Minibinder design against a YokE-like PH domain-containing protein

The target is a YokE-like PH domain-containing protein from an Abditibacteriaceae bacterium.

Target sequence: MEETQVLIFPVFPHVIKTHLSGVMLTFLDDKLVWEIGDSRREITYAEIAWIELEAPLWRTGVNLFSTLSIFRAKRGYFAVGQAPIRLSWQHYNAQEQAEIIKILRTQAPQAQYNDLALAAFRHWF

Starting binder sequence: DPNFTQQEGNDLRISAIVIAVYRRKAVEAGGGSKEARANRRKARMAMDVLEANPKLLKAYERLVQ

Predicted structure:
Amino acid sequence: MEETQVLIFPVFPHVIKTHLSGVMLTFLDDKLVWEIGDSRREITYAEIAWIELEAPLWRTGVNLFSTLSIFRAKRGYFAVGQAPIRLSWQHYNAQEQAEIIKILRTQAPQAQYNDLALAAFRHWF
Amino acid sequence: DPNFTQQEGNDLRISAIVIAVYRRKAVEAGGGSKEARANRRKARMAMDVLEANPKLLKAYERLVQ
């Protein structure tokens, strides 16, 4: 095969469920849905303005705690009634992380990224 | 890598990008500045994670040679 990596555009809906927390992440054709138990948050791809990777978060011991945060189109999370979607990044394996990044980059091309998120996109793509 | 747990693989990948980004920012801020020192400290935290696990440290060293 001439290519070392095949970029596959997901068929929607695309669902990623973490084993550790029971969080279900569903990518629809127009929006991302985050669910745990009875709690549900949504963000349309067109609303996404900022994507941040925060790492390392403080932690004792040998593990990093990291968060990918997805913010609405205006001035981030100051939008009334709408918290950002925050993903505990360490709960996803490398393939799941690559899928999330590919979908966000493809579906929300207008989004801005902090330096760590840009570095992560380059390393995982 | 089949020899790494999910947590170990994430620690390696995340530590590697943290180190690269904050060392670059420290260089850009200029040696001796408070900003440079703060950025080096962030990179140091990620290096501490790698140094606590010889398997991760060895893998990181292969990545950066």

All structures and binding outcomes described here are predictions from modeled complexes, and none is measured.

Round 1 introduces Q6S/R13V into the starting binder, and predicted affinity falls sharply. Both positions lie in the binder's first helix. Q6 hydrogen bonds to the backbone of target Q90 and H91 and rests against Y92 and N93, while R13 lies on target A94 and W124. The variant has no reliable modeled placement, but serine and valine are probably too short to reach these partners. The starting design remains the current lead.

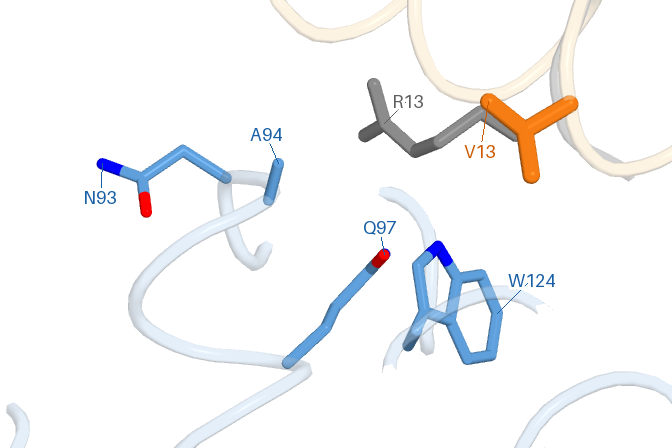
R13V overlaid on the earlier pose near target A94, Q97 and W124, with the old side chain gray, the new one orange and target residues blue. Here and below, any dashes link polar atoms that lie close in one sampled model; the text counts only contacts that most of the models share.

In round 2, R13I/S15A ranks far lower, and the model cannot place it with confidence. S15 only grazes target L64, so the loss of R13 is the likelier cause. Isoleucine is hydrophobic but lacks the length and charged tip of arginine.

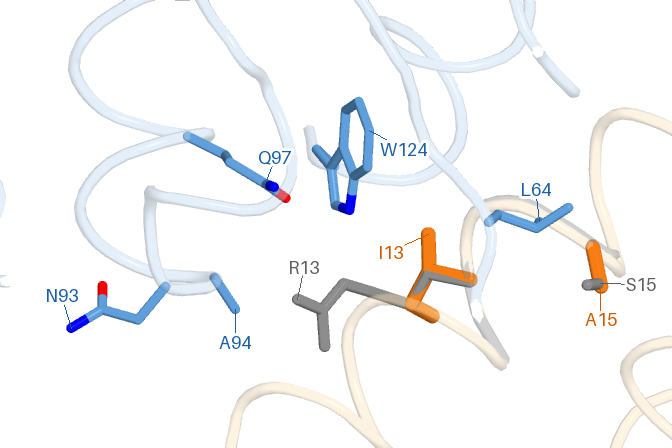
R13I/S15A overlaid on the earlier pose, with target L64, A94 and W124.

With R13K/Y22F in round 3, predicted binding is much weaker and the pose is uncertain. Both mutations are conservative: lysine keeps the positive charge, and phenylalanine keeps the ring that meets target L116. Either arginine's flat guanidinium group or the tyrosine hydroxyl may matter, and this pair cannot separate them.

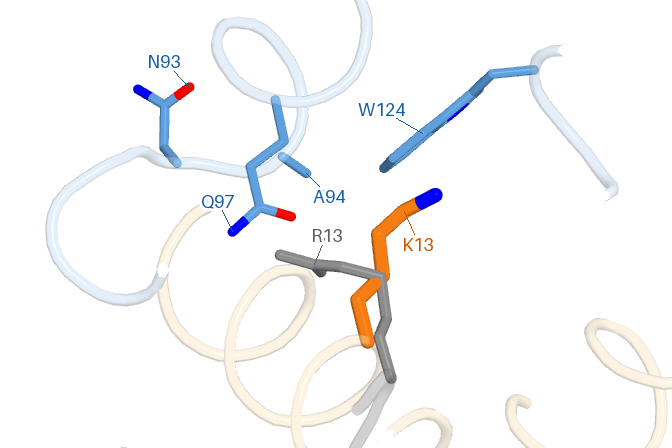
R13K with target N93, A94, Q97 and W124.

Round 4 tests Q6F/V49F, and predicted affinity decreases. Phenylalanine cannot make the side-chain hydrogen bonds of Q6. In the binder's second helix, V49 sits against target loop residues V62 and L64, where a ring may be too bulky. No dependable pose is available to check either idea.

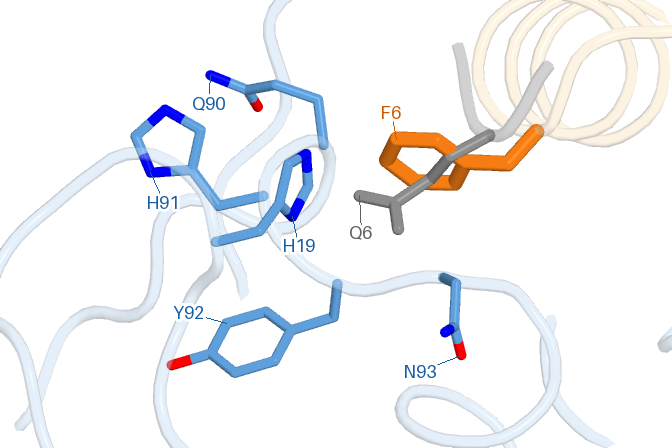
Q6F beside target Q90, H91, Y92 and N93.

N10W/R13F, in round 5, is far less likely to bind, by the model. Binder N10 hydrogen bonds to target Q97 and the backbone of Q90 and Y92. The variant's position is unresolved, but large rings on successive helical turns plausibly crowd this polar site while removing its hydrogen bonds.

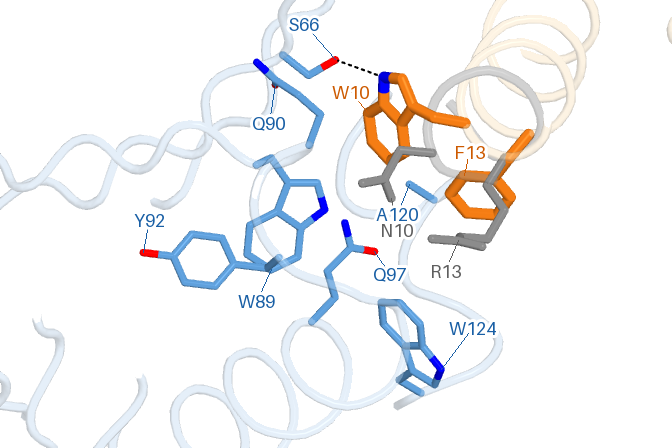
N10W/R13F among target W89, Q90, Y92, Q97 and W124.

Round 6 brings N10D/S15T and a steep fall in predicted affinity, with no trustworthy pose. Aspartate is about the size of asparagine but cannot donate hydrogen bonds, and its charge would sit poorly near backbone carbonyls. This suggests that size alone is insufficient at position 10, although S15T may contribute.

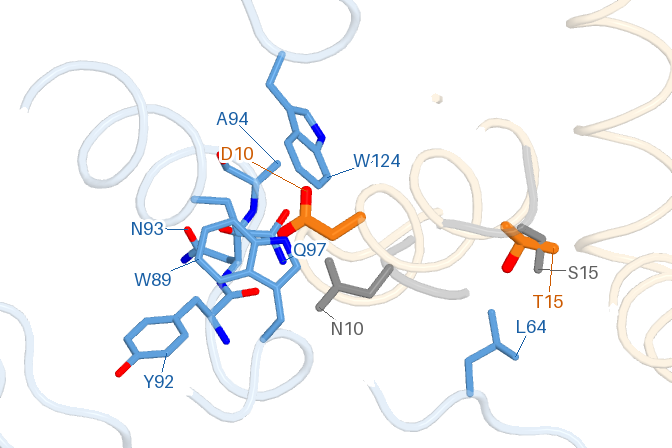
N10D/S15T overlaid on the earlier pose, with target L64, Y92 and Q97.

In round 7, D11N/M45N gives stronger predicted binding. Binder D11 had hydrogen bonded to the backbone of target L64, whereas N11 only brushes N63 and L64. In the second helix, M45 had rested on target P56, and N45 hardly reaches L57. Elsewhere, binder N10 trades its backbone hydrogen bonds for packing against target Q90, and V21 gains target D115 while V18 loses A55. These contacts do not explain the gain, though removing a charge beside the target loop may help. Both mutations are carried into the current lead.

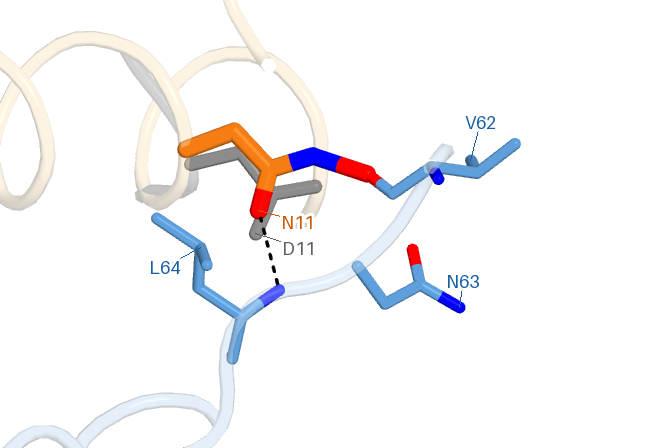
D11N beside target V62, N63 and L64.

Q7R/R13M follows in round 8 and ranks far below the current lead. In that lead, Q7 hydrogen bonds to the backbone of target L64, and R13 contacts target A94 and F125 and hydrogen bonds to Q97. Methionine offers length without the polar tip, while arginine adds bulk and charge at position 7. Either could be responsible, since the variant cannot be reliably positioned.

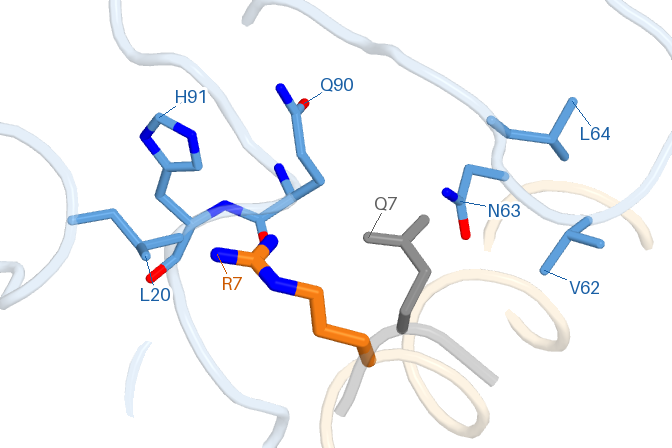
Q7R overlaid on the earlier pose, with target N63, L64 and Q90.

For R13F/S15L in round 9, predicted affinity decreases greatly and no convincing complex forms. S15 has no consistent target contact, which again points to position 13. A phenyl ring could cover hydrophobic surface but cannot replace the hydrogen bond to target Q97.

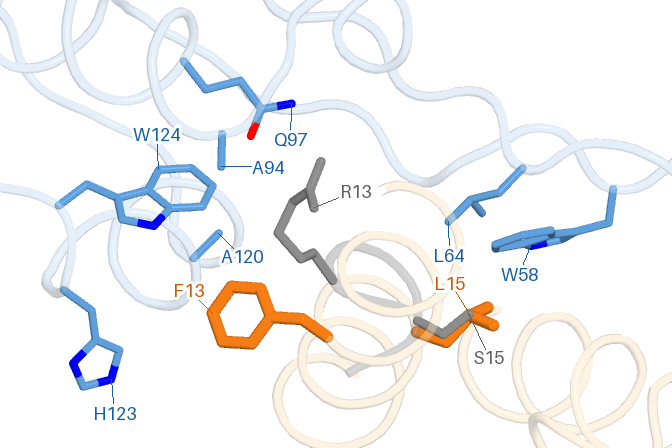
R13F/S15L with target L64, A94, Q97 and W124.

Round 10 combines N10L/V21Y, and predicted binding is much weaker. Leucine removes the amide that links position 10 to target Q97. Further along the first helix, V21 lies against target D115 and L116, where tyrosine may be too large. The pose is too uncertain to assign the loss.

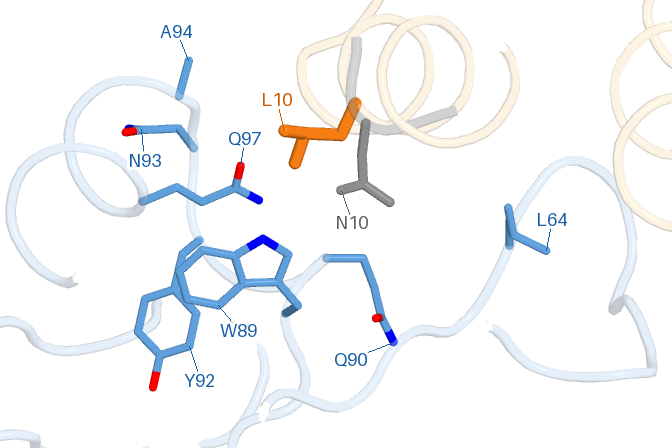
N10L among target W89, Q90, Y92 and Q97.

The model finds A16L/V18E, in round 11, much less likely to bind and gives it no settled position. A16 makes no lasting contact, but V18 touches target L116. Placing a carboxylate against that leucine is the more plausible penalty, because the charge would lose water without gaining a partner.

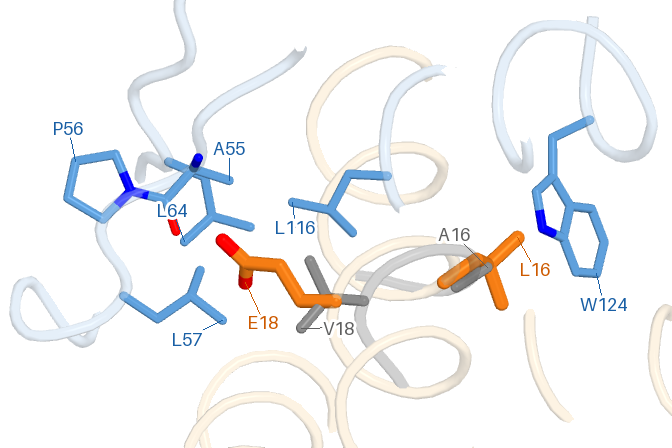
A16L/V18E overlaid on the earlier pose, with target A55, L64 and L116.

In round 12, Q6F/V18L lowers predicted affinity sharply, again without a dependable pose. Phenylalanine gives up the hydrogen bonds from Q6 to the backbone of target Q90 and H91. Leucine keeps position 18 hydrophobic but branches further from the backbone than valine, which may alter the fit against target L116.

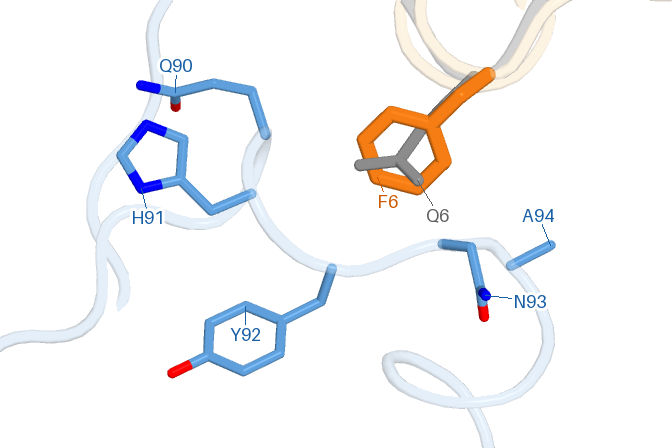
Q6F overlaid on the earlier pose, with target Q90, H91, Y92 and N93.

Round 13 introduces Q6Y/I14M, and predicted affinity rises. Y6 gives up glutamine's backbone hydrogen bonds but lies across target H91, Y92 and N93 and hydrogen bonds to N93. Its hydroxyl may be what phenylalanine lacks, although the accompanying mutations differ. I14 only skimmed the target, whereas M14 nestles against L53, L64, S66 and W89, suggesting that a longer, flexible chain better fills this largely hydrophobic pocket. Binder Q7 also gains contact with target F65 and Q90, and N10 gains a hydrogen bond to the L64 backbone. Neither mutation can be credited alone, and both join the current lead.

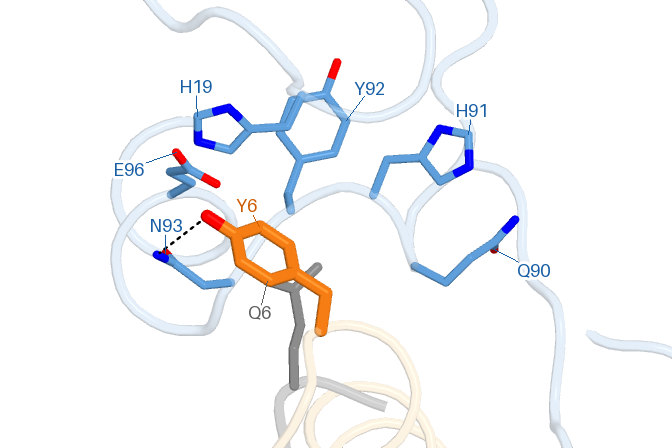
Q6Y beside target H91, Y92 and N93.

N10Y/I17S, in round 14, ranks far lower. In the current lead, N10 hydrogen bonds to target S66, Q97 and the L64 backbone. Y10 bonds to S66 and meets W89 and Q90, but loses the links to L64 and Q97. I17 spans target A119, A120, H123 and W124, while S17 reaches only A120. Binder Y6 also loses its H91 contact and its N93 hydrogen bond. The variant thus appears to weaken both a polar network and a hydrophobic patch.

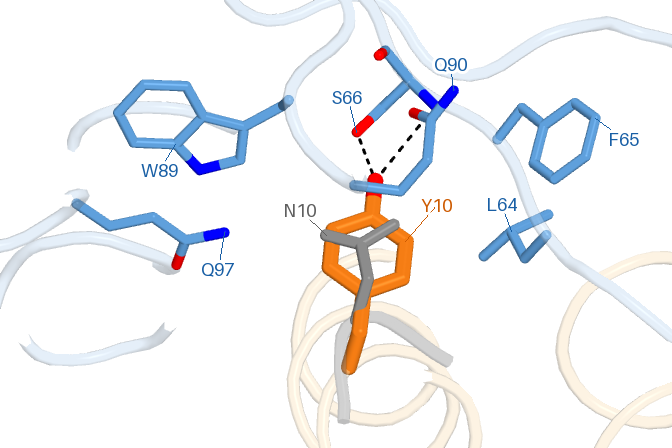
N10Y among target L64, S66, W89, Q90 and Q97.

With R13K/I17T in round 15, predicted affinity drops steeply. R13 had hydrogen bonded to target Q97 and the Y92 backbone while lying against A94 and W124, and K13 merely grazes A120. T17 keeps target A119 and A120 but loses H123 and W124. Neither new side chain holds W124, and positive charge alone does not seem to reproduce the role of arginine.

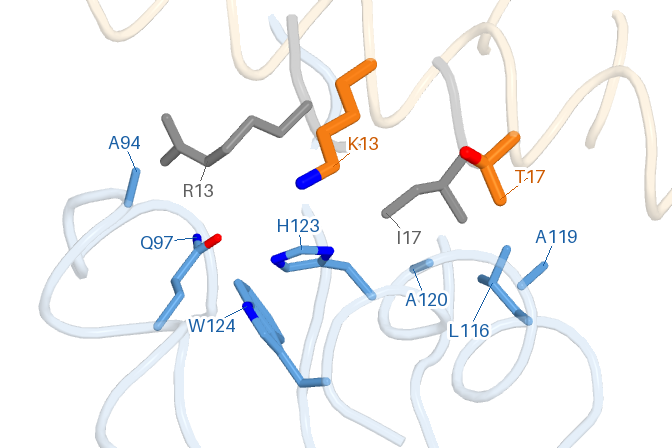
R13K/I17T with target A94, Q97, A119, A120, H123 and W124.

Round 16 tests V18I/V21L, and predicted affinity increases. Both valines had contacted only target L116. I18 now reaches L64 as well, and L21 extends to D115 and A119, while binder M14 gains L116 and loses S66. Each mutation adds a single carbon, which probably tightens hydrophobic packing without crowding. Isoleucine also keeps valine's branch near the backbone, unlike the leucine of round 12. The pair is carried into the current lead.

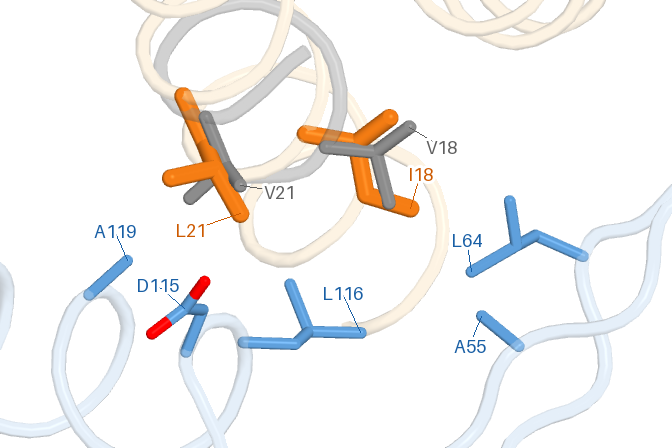
V18I/V21L against target L64, D115, L116 and A119.

In round 17, Y6R/Q7E has weaker predicted binding. R6 keeps contact with target N93 and forms a salt bridge with E96, but loses H91, Y92 and the hydrogen bond to N93. Q7 had lain against target N63 and Q90 and bonded to the L64 backbone, whereas E7 makes only glancing contact. Binder R13, I17 and L21 also lose contacts, so the salt bridge apparently does not offset a looser fit along the helix.

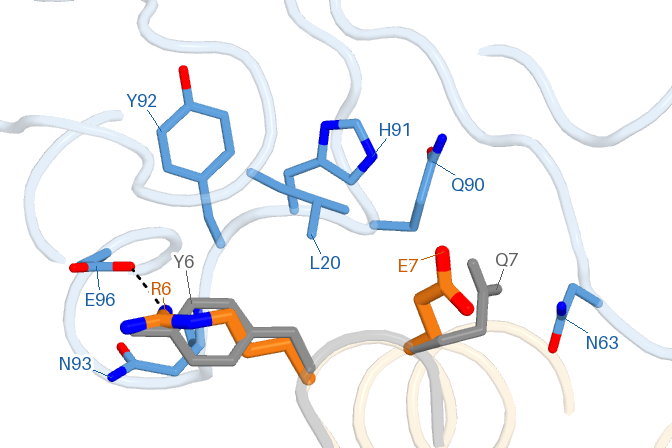
Y6R/Q7E with target N63, Q90, H91, N93 and E96.

Q7L/N45F, in round 18, is less likely to bind, by the model. L7 stays against target N63 and Q90 but cannot hydrogen bond to the L64 backbone. F45 reaches target L57 and W58, improving on the faint contact of N45, yet binder N10 loses its bond to target S66 and I17 loses W124. The added peripheral packing seems worth less than these central contacts.

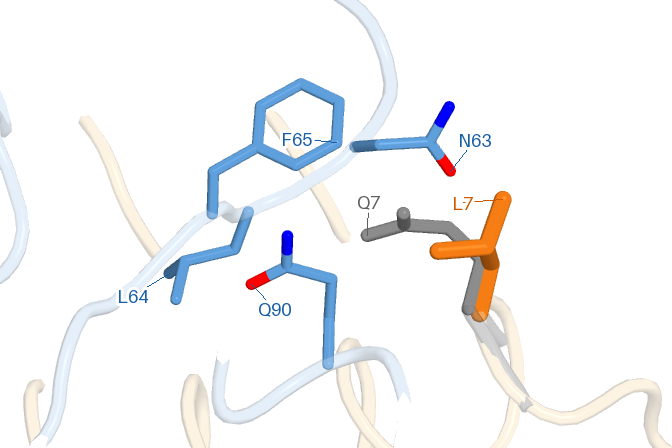
Q7L beside target N63, L64, F65 and Q90.

The best design overall is the lead from round 16, which carries Q6Y/D11N/I14M/V18I/V21L/M45N. It ranks far higher than the starting binder, and its interface is predicted with confidence.

Final binder sequence: DPNFTYQEGNNLRMSAIIIALYRRKAVEAGGGSKEARANRRKARNAMDVLEANPKLLKAYERLVQ

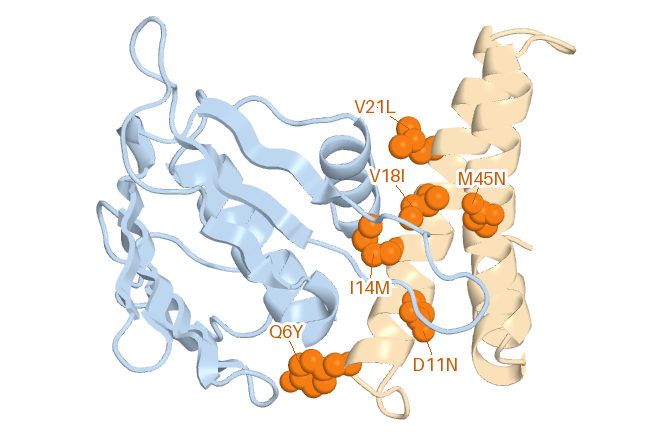
The whole final complex, with the target pale blue, the binder pale orange and side chains that differ from the start as orange spheres.

The predictions favor a binder whose first helix presents polar groups at one end and closely fitted hydrophobic side chains further along. Because mutations were paired, preferences at single positions are inferences. At the polar end, the favored set is a tyrosine at position 6 across target H91 to N93, neutral amides at 7, 10 and 11, and arginine at 13. In the final model these amides all hydrogen bond to the backbone of target L64, with N10 also linking S66 and Q97, and N11 linking V62 and N63. R13 joins target Y92 and Q97 to the surface of A94 and W124.

Further along, the predictions favor methionine at 14 in the pocket of target L53, L64, W89 and L116, isoleucine at 17 against A119, A120, H123 and W124, and isoleucine at 18 and leucine at 21 around L116. Binder K25 adds a salt bridge to target D115 and V49 covers L64, though K25 was never varied. Every variant replacing Q7, N10, R13 or I17 ranks lower. The predictions also argue against acidic side chains at 7, 10 or 18, small polar ones at 17, phenylalanine at 6, and aromatic rings at 10, 13, 21 or 49.